# Reading an antibody interface on a DUF1311 protein

The surface this antibody Fv covers is helical, mixing acidic side chains with small hydrophobic ones and a lysine. It belongs to a DUF1311 domain-containing protein from Bacteroidota, possibly a single domain of it. Nothing here is measured: every structure and outcome is a computed prediction.

Target: MKKNLLTVLLLLLSVGITQAQTREKAQTQDAETKEAINAFKTVDAELNAVFSKILTQYKSDTEFIKNVKEAQELWLKFRAAEVKAKFPDRTPGTYASGHTICVNDYLTELTVSRIVTLKIWLNGTYEGDICSGSVKIN

Starting antibody: VH: QVQLQQSGPELEKPGASVKISCKASGYTFTSHSMNWVKQSHGKSLEWIGLILPSTGISSYNQKFRGKATLTVDKSSSTAYMDLLSLTSEDSAVYFCARPRRVGQGLAYWGSGTPVTVSS VL: DIELTQSPAIMSASPGEKVTMTCSASSSVSFLHWYQQKSGTSPKRWIYDASNLSSGVPGRFSGSGSGNSYSLTISSVEAEDDATYYCQQSDFTDSTFGSGTKVEIK

Computed backbone of the complex, before any changes:
Amino acid sequence: MKKNLLTVLLLLLSVGITQAQTREKAQTQDAETKEAINAFKTVDAELNAVFSKILTQYKSDTEFIKNVKEAQELWLKFRAAEVKAKFPDRTPGTYASGHTICVNDYLTELTVSRIVTLKIWLNGTYEGDICSGSVKIN
Amino acid sequence: QVQLQQSGPELEKPGASVKISCKASGYTFTSHSMNWVKQSHGKSLEWIGLILPSTGISSYNQKFRGKATLTVDKSSSTAYMDLLSLTSEDSAVYFCARPRRVGQGLAYWGSGTPVTVSS
Amino acid sequence: DIELTQSPAIMSASPGEKVTMTCSASSSVSFLHWYQQKSGTSPKRWIYDASNLSSGVPGRFSGSGSGNSYSLTISSVEAEDDATYYCQQSDFTDSTFGSGTKVEIK
């Protein structure tokens, strides 16, 4: 009687511990998903801010402004296409439950890379740089 | 478990070049920036730059442009920093570090690579 | 380039004292982080994005601030808090460290 009750109690405790561990893992993945989505939203806003600064600082160079606007439009299409190439549409259930984290992390990486390139025009270059092109001289 | 394993100490003469490495494990190497930080003896930290392993694009602190060159080898998950035209002012400990995610600072650090430049 | 000024450069405190250090930026920053470094070791991320404690950081630490003015506070210092604390500003592509605040616990 007492041994059977103790065995049942220990089994009930182990089931409860396992269920709590499963919920904790699901809640942790939900938090990571929100972080990944927010990181992309934040970096995308910075991309737009950097681009707007360039348009303001270079407004008198009308040919550059025309060309950088076209370059940015094409790059945004490229970013979307890169994501579809890495994570193509698949049968439902093919991707792991963390798929949204991976998509947003990839978007973030691509977007940070573009910000680095665009910041060339904000940073400027040195006097005598034969490859300066449209980049302002400091 | 994220690990950043740096190459061992370097002793060089003025005018030489050195290449130090940071081997990454425990994560997807191409998904995170790799940052480099200098610390001279008894002095503060200086951010050198970062490299994006997926594209190979680098961003540098202006002070280190022309001094440091950042590269990666994706097949070995290894980041490299070349220091050119060494002077005694390049004597320092050099760290590699990466963020957990953008906007969250440098969560993971290597143990550092001492570089000594002596006549 | 954004310049970070940390104050004070050095401070002493007795166990149990409240200490506050500051980090001032020459212009508004996107993110501000704090690192603890003990002699002979790598820096450890301590506080990120102004106020978030890294895992394992004691609750006596707090961070606050926005724009170009930030602070780190230790509500009741302990001997293990003897270290140098660095602030770092970052955006997505560039970063700067402050000069550090050395905290000496007597």

Numbering runs sequentially along each chain. Antibody residues are marked heavy-chain or light-chain, and unmarked residues are the target's. Each mutant is built on and compared with the baseline, the best design so far.

## Light-chain T93->S

Light-chain T93, in CDR-L3, packs against I115 and V116 and hydrogen-bonds to K119. How does serine alter the interaction?

Prediction: It is diminished. Serine keeps the hydrogen bond and V116 but loses I115, suggesting that threonine's methyl group supplies useful packing.

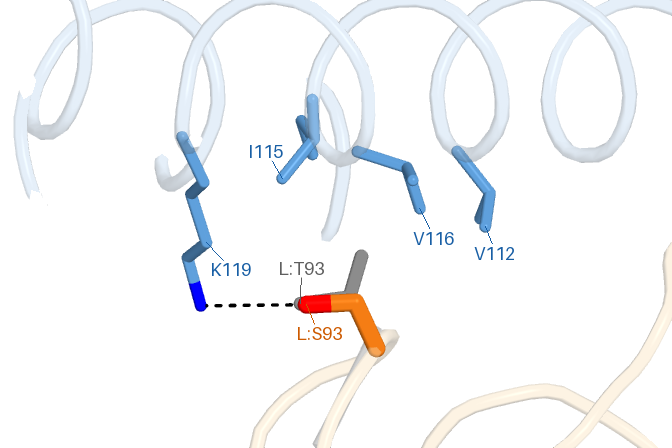
Light-chain T93->S near I115, V116 and K119, with the old side chain gray, the new one orange and target residues blue. Only one of the repeated predictions is pictured each time, with dashes for its possible hydrogen bonds; the text goes by what most predictions agree on, which may be fewer bonds.

## Heavy-chain I57->P + light-chain T93->F

Heavy-chain I57, in CDR-H2, and light-chain T93 both touch V116. Does this pair weaken or strengthen the grip?

Prediction: It weakens it greatly, leaving no reliable pose. Proline may distort its loop, or phenylalanine may crowd the helix; the effects cannot be separated.

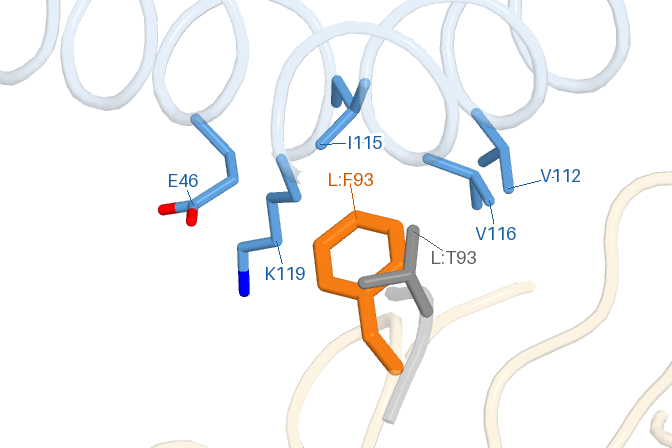
Light-chain T93->F near I115, V116 and K119.

## Light-chain T93->M

If flexible methionine replaces the threonine beside I115, V116 and K119, do we lose affinity?

Prediction: Yes, affinity falls sharply, and the antibody cannot be placed with confidence. Methionine lacks the hydroxyl for K119 and may be too long.

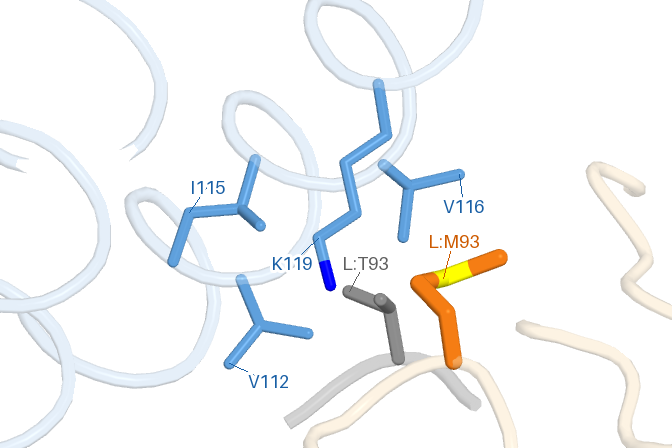
Light-chain T93->M near I115, V116 and K119.

## Light-chain F31->S

Light-chain F31, in CDR-L1, only grazes T42. Is serine's effect on affinity positive, negative or null?

Prediction: Negative. Serine makes no lasting target contact. So faint an interaction hardly explains the loss, though the ring might support neighboring loops.

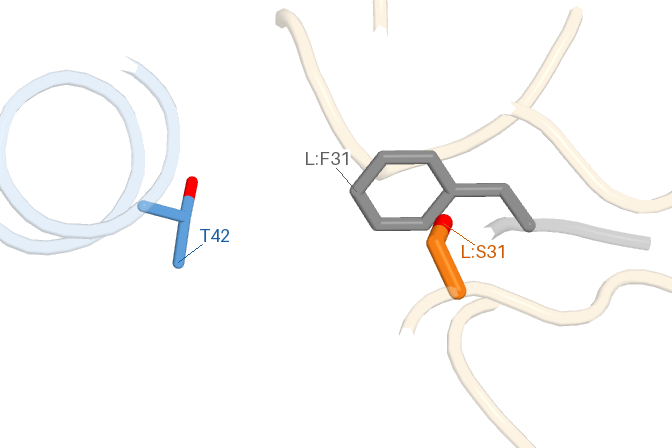
Light-chain F31->S near T42.

## Heavy-chain S59->H

Heavy-chain S59, in CDR-H2, rests against V116. Does histidine damage the interface?

Prediction: Yes, binding likely suffers. Histidine still touches V116, and heavy-chain Q104 gains a hydrogen bond to E35, so the contacts leave the decline unexplained.

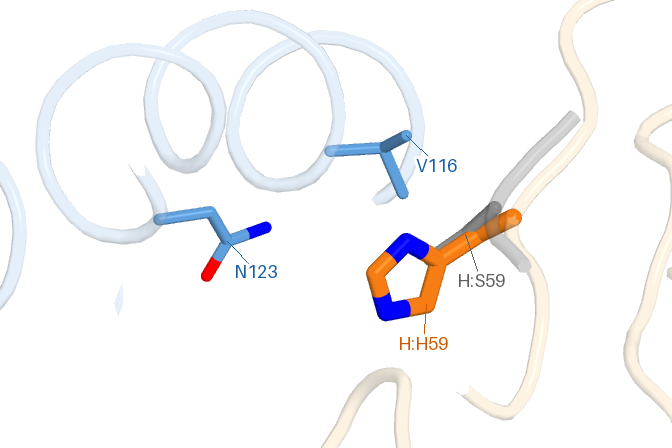
Heavy-chain S59->H near V116 and N123.

## Light-chain F92->Y

Light-chain F92, in CDR-L3, lies against T42, V43 and E46. What does an added hydroxyl do to the interaction?

Prediction: It leaves it essentially unaltered. Tyrosine keeps the same partners, although heavy-chain S54 loses its hydrogen bond to E109. The hydroxyl seems to add little.

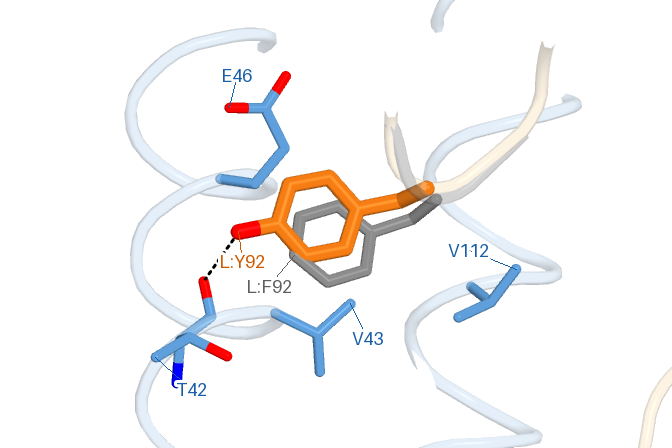
Light-chain F92->Y near T42, V43 and E46.

## Heavy-chain T30->S + heavy-chain R101->N

Heavy-chain T30, in CDR-H1, brushes E109. Heavy-chain R101, in CDR-H3, packs against E35 and A36 and forms salt bridges with E35 and D105. Does the grip tighten or loosen?

Prediction: It loosens. Serine hydrogen-bonds to K86 and nearby backbone bonds to E109 appear, but asparagine touches only A39, and light-chain D94 loses its K119 salt bridge. Removing a positive charge from this acidic patch is a plausible cause, though this mutant does not isolate it.

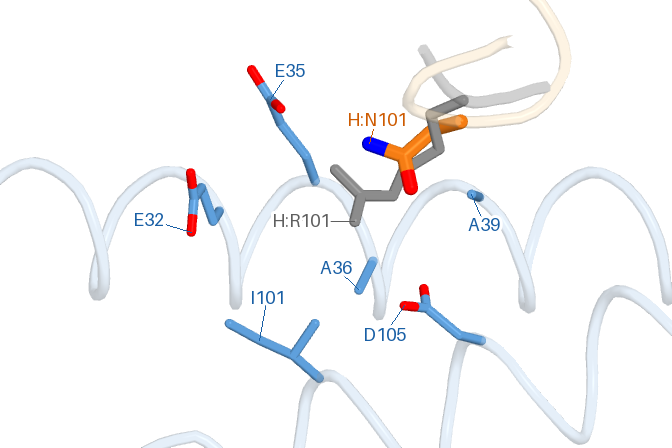
Heavy-chain R101->N near E35, A36, A39 and D105.

## Light-chain T93->R

If arginine takes threonine's place against I115, V116 and K119, does it cost affinity?

Prediction: Yes, a great deal, and no dependable pose emerges. Arginine brings bulk and a positive charge next to K119. Together, the mutants here suggest a snug site suited to threonine's size and hydroxyl.

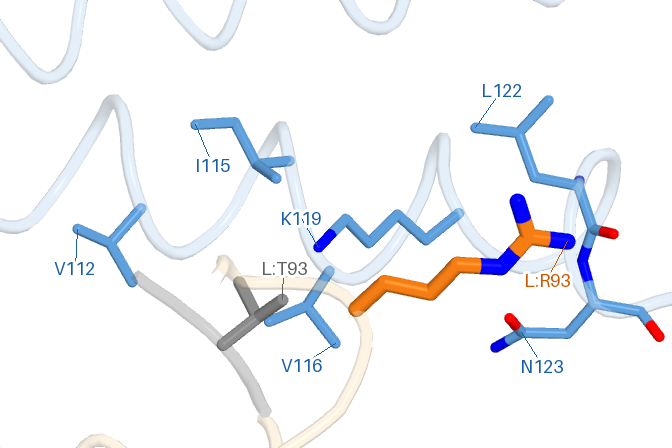
Light-chain T93->R, overlaid on the baseline's pose, near I115, V116 and K119.

## Heavy-chain Q104->Y + light-chain F92->I

Heavy-chain Q104, in CDR-H3, just reaches E35, while light-chain F92 covers T42, V43 and E46. Is the effect on affinity positive, negative or null?

Prediction: Positive, and both mutations enter the baseline. Tyrosine packs against E35 and hydrogen-bonds to N38. Isoleucine keeps V43 and E46, trading T42 for hydrophobic V112. Nearby, heavy-chain V102 moves from T108 to V43, and heavy-chain R100 loses its E32 salt bridge while gaining packing on E35. Closer packing may explain the gain, but neither mutation can claim it alone.

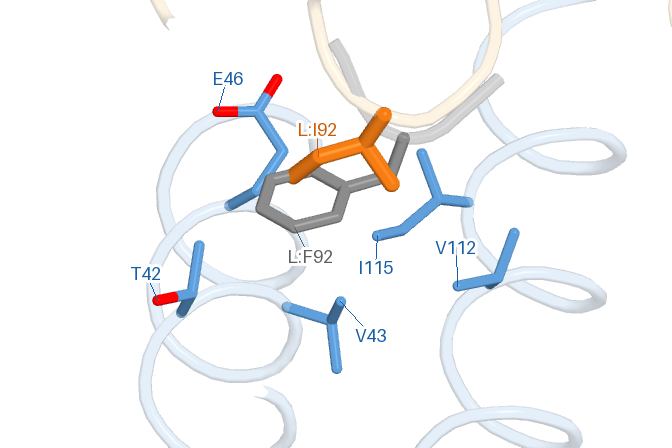
Light-chain F92->I near T42, V43, E46 and V112.

## Heavy-chain S54->N + light-chain D91->S

Heavy-chain S54, in CDR-H2, touches and hydrogen-bonds to E109. Light-chain D91, in CDR-L3, forms a salt bridge with K119. Does this pair harm the interface?

Prediction: No, binding likely holds, and the baseline stays. Asparagine only packs against E109, and the new serine scarcely reaches K119. Both polar links may be dispensable, unless the mutations offset each other.

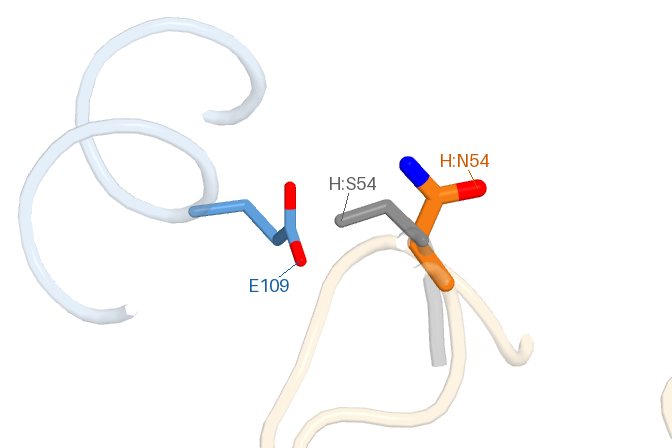
Heavy-chain S54->N near E109.

## Heavy-chain L52->Y

Heavy-chain L52, in CDR-H2, sits against E109, V112 and S113. How does tyrosine change the interaction?

Prediction: It diminishes it. Tyrosine retains only V112. Heavy-chain S59 loses V116, and the I115 contact passes from light-chain T93 to light-chain I92. The rigid ring may push its neighbors out of place.

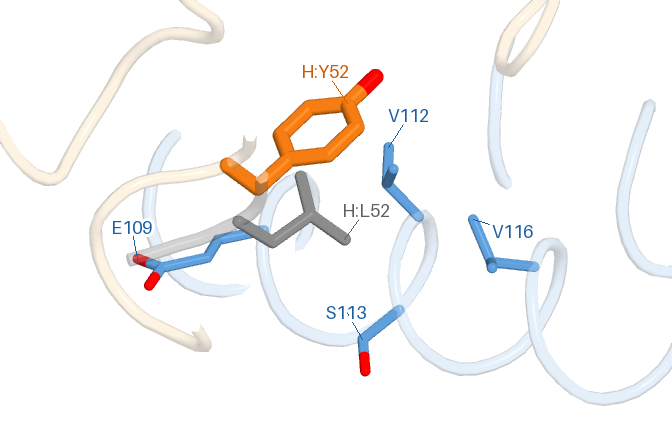
Heavy-chain L52->Y near E109, V112 and S113.

## Heavy-chain R100->Y

Heavy-chain R100, in CDR-H3, packs against E35 and forms a salt bridge with it. Does tyrosine weaken or strengthen the grip?

Prediction: It strengthens it, and this mutant becomes the baseline. Tyrosine packs against E35 and hydrogen-bonds to it. Heavy-chain R101 lets go of E35, and heavy-chain S54 gains a backbone hydrogen bond to E109. A ring with a hydroxyl seems to serve this glutamate better than another positive charge.

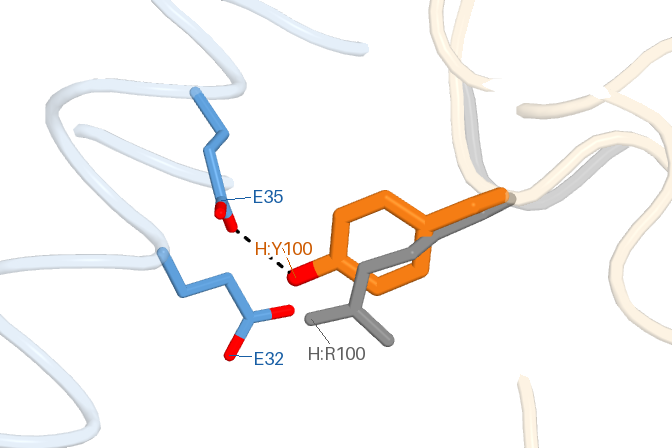
Heavy-chain R100->Y near E32 and E35.

## Heavy-chain S54->V

Heavy-chain S54 now touches E109 and makes side-chain and backbone hydrogen bonds with it. If we put valine here, do we lose affinity?

Prediction: No, we gain it, and valine joins the baseline. It packs against Y106 and E109. Heavy-chain L52 leaves E109, while heavy-chain S33 gains a backbone hydrogen bond to it. Hydrophobic contact with Y106, which neither serine nor asparagine makes, likely outweighs the lost bonds.

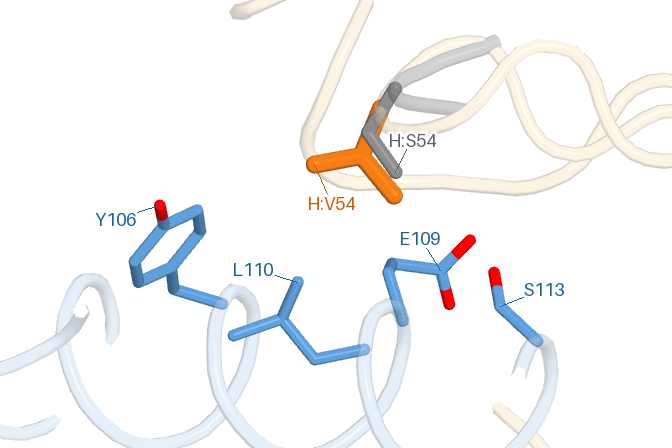
Heavy-chain S54->V near Y106 and E109.

## Heavy-chain L52->M

Heavy-chain L52 now packs against V112 and S113. Is methionine's effect on affinity positive, negative or null?

Prediction: About null, so leucine stays. Methionine keeps both contacts, perhaps because a flexible chain adapts where tyrosine's ring cannot.

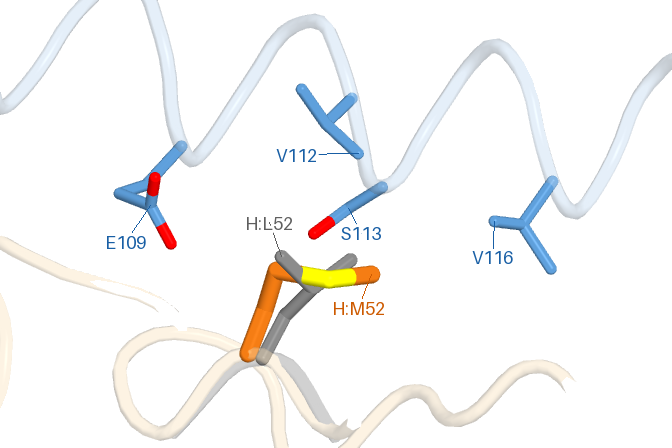
Heavy-chain L52->M near V112 and S113.

## Heavy-chain H32->D

Heavy-chain H32, in CDR-H1, lightly touches D105 and E109. Does aspartate damage the interface?

Prediction: Yes, binding likely suffers badly. Aspartate only skims E109, whose backbone hydrogen bond switches from heavy-chain S33 to heavy-chain V54. That valine loses Y106, and heavy-chain Y104 loses N38. Repulsion from the acidic surface is the likely cause.

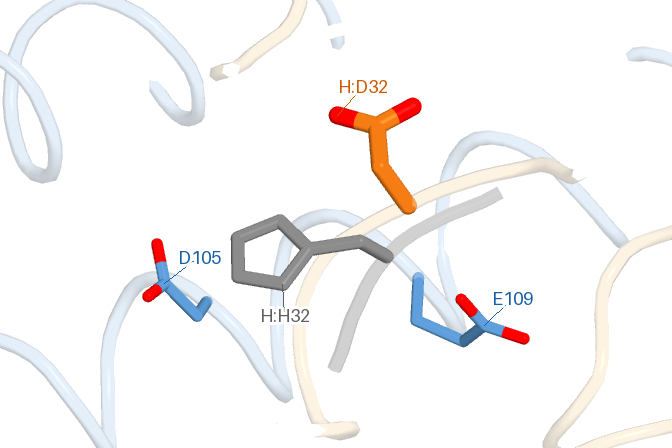
Heavy-chain H32->D near D105 and E109.

## Heavy-chain R101->Y

Heavy-chain R101 now lies against E32, A36 and A39, with salt bridges to E32 and D105. How does tyrosine alter the interaction?

Prediction: It is greatly diminished. Tyrosine keeps that packing, extends it to E35 and D105, and hydrogen-bonds to E32 and D105. Yet the salt bridges vanish, as does the bond from heavy-chain Y104 to N38. As the asparagine mutant also suggests, charge seems to matter here more than extra contact.

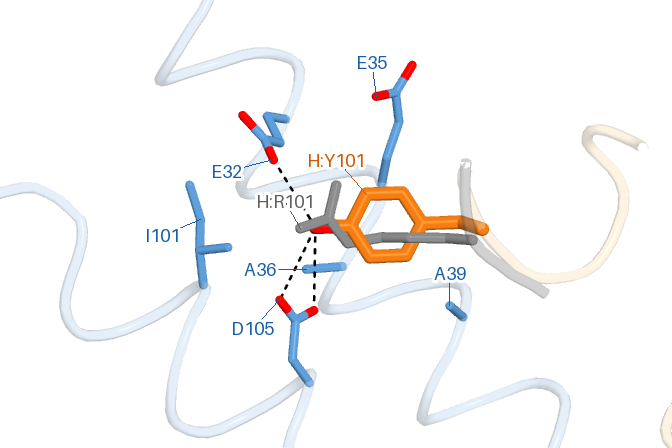
Heavy-chain R101->Y near E32, E35, A36, A39 and D105.

## What this target wants

The best design carries heavy-chain S54->V + R100->Y + Q104->Y and light-chain F92->I. It is predicted to bind far better than the starting antibody, with a confidently modelled interface.

Final antibody: VH: QVQLQQSGPELEKPGASVKISCKASGYTFTSHSMNWVKQSHGKSLEWIGLILPVTGISSYNQKFRGKATLTVDKSSSTAYMDLLSLTSEDSAVYFCARPYRVGYGLAYWGSGTPVTVSS VL: DIELTQSPAIMSASPGEKVTMTCSASSSVSFLHWYQQKSGTSPKRWIYDASNLSSGVPGRFSGSGSGNSYSLTISSVEAEDDATYYCQQSDITDSTFGSGTKVEIK

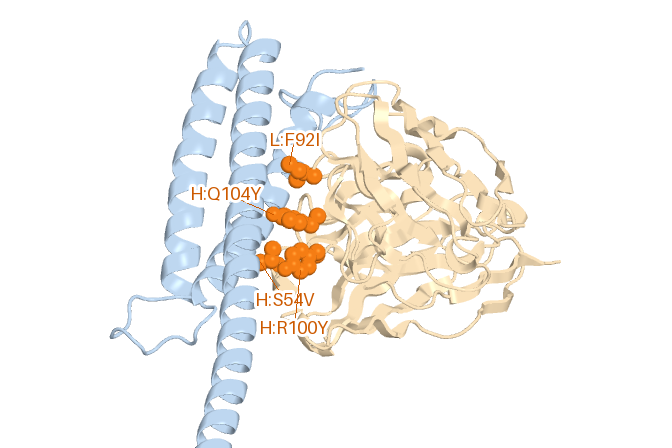
The final complex, with the target pale blue, the antibody pale orange and side chains that differ from the start as orange spheres.

On the acidic patch, the predictions favor arginine at heavy-chain 101, bridging E32 and D105, and tyrosine at heavy-chain 100 against E35. Tyrosine at heavy-chain 104, reaching N38, and isoleucine at light-chain 92, between V43 and V112, are favored as a pair.

Along the helix from Y106 to K119, they favor modest side chains: valine at heavy-chain 54, leucine or methionine at heavy-chain 52, serine over histidine at heavy-chain 59, and threonine at light-chain 93.

They argue against enlarging or trimming light-chain 93, shrinking light-chain F31 to serine, putting tyrosine at heavy-chain 52, adding an acid at heavy-chain 32, or removing the charge at heavy-chain 101.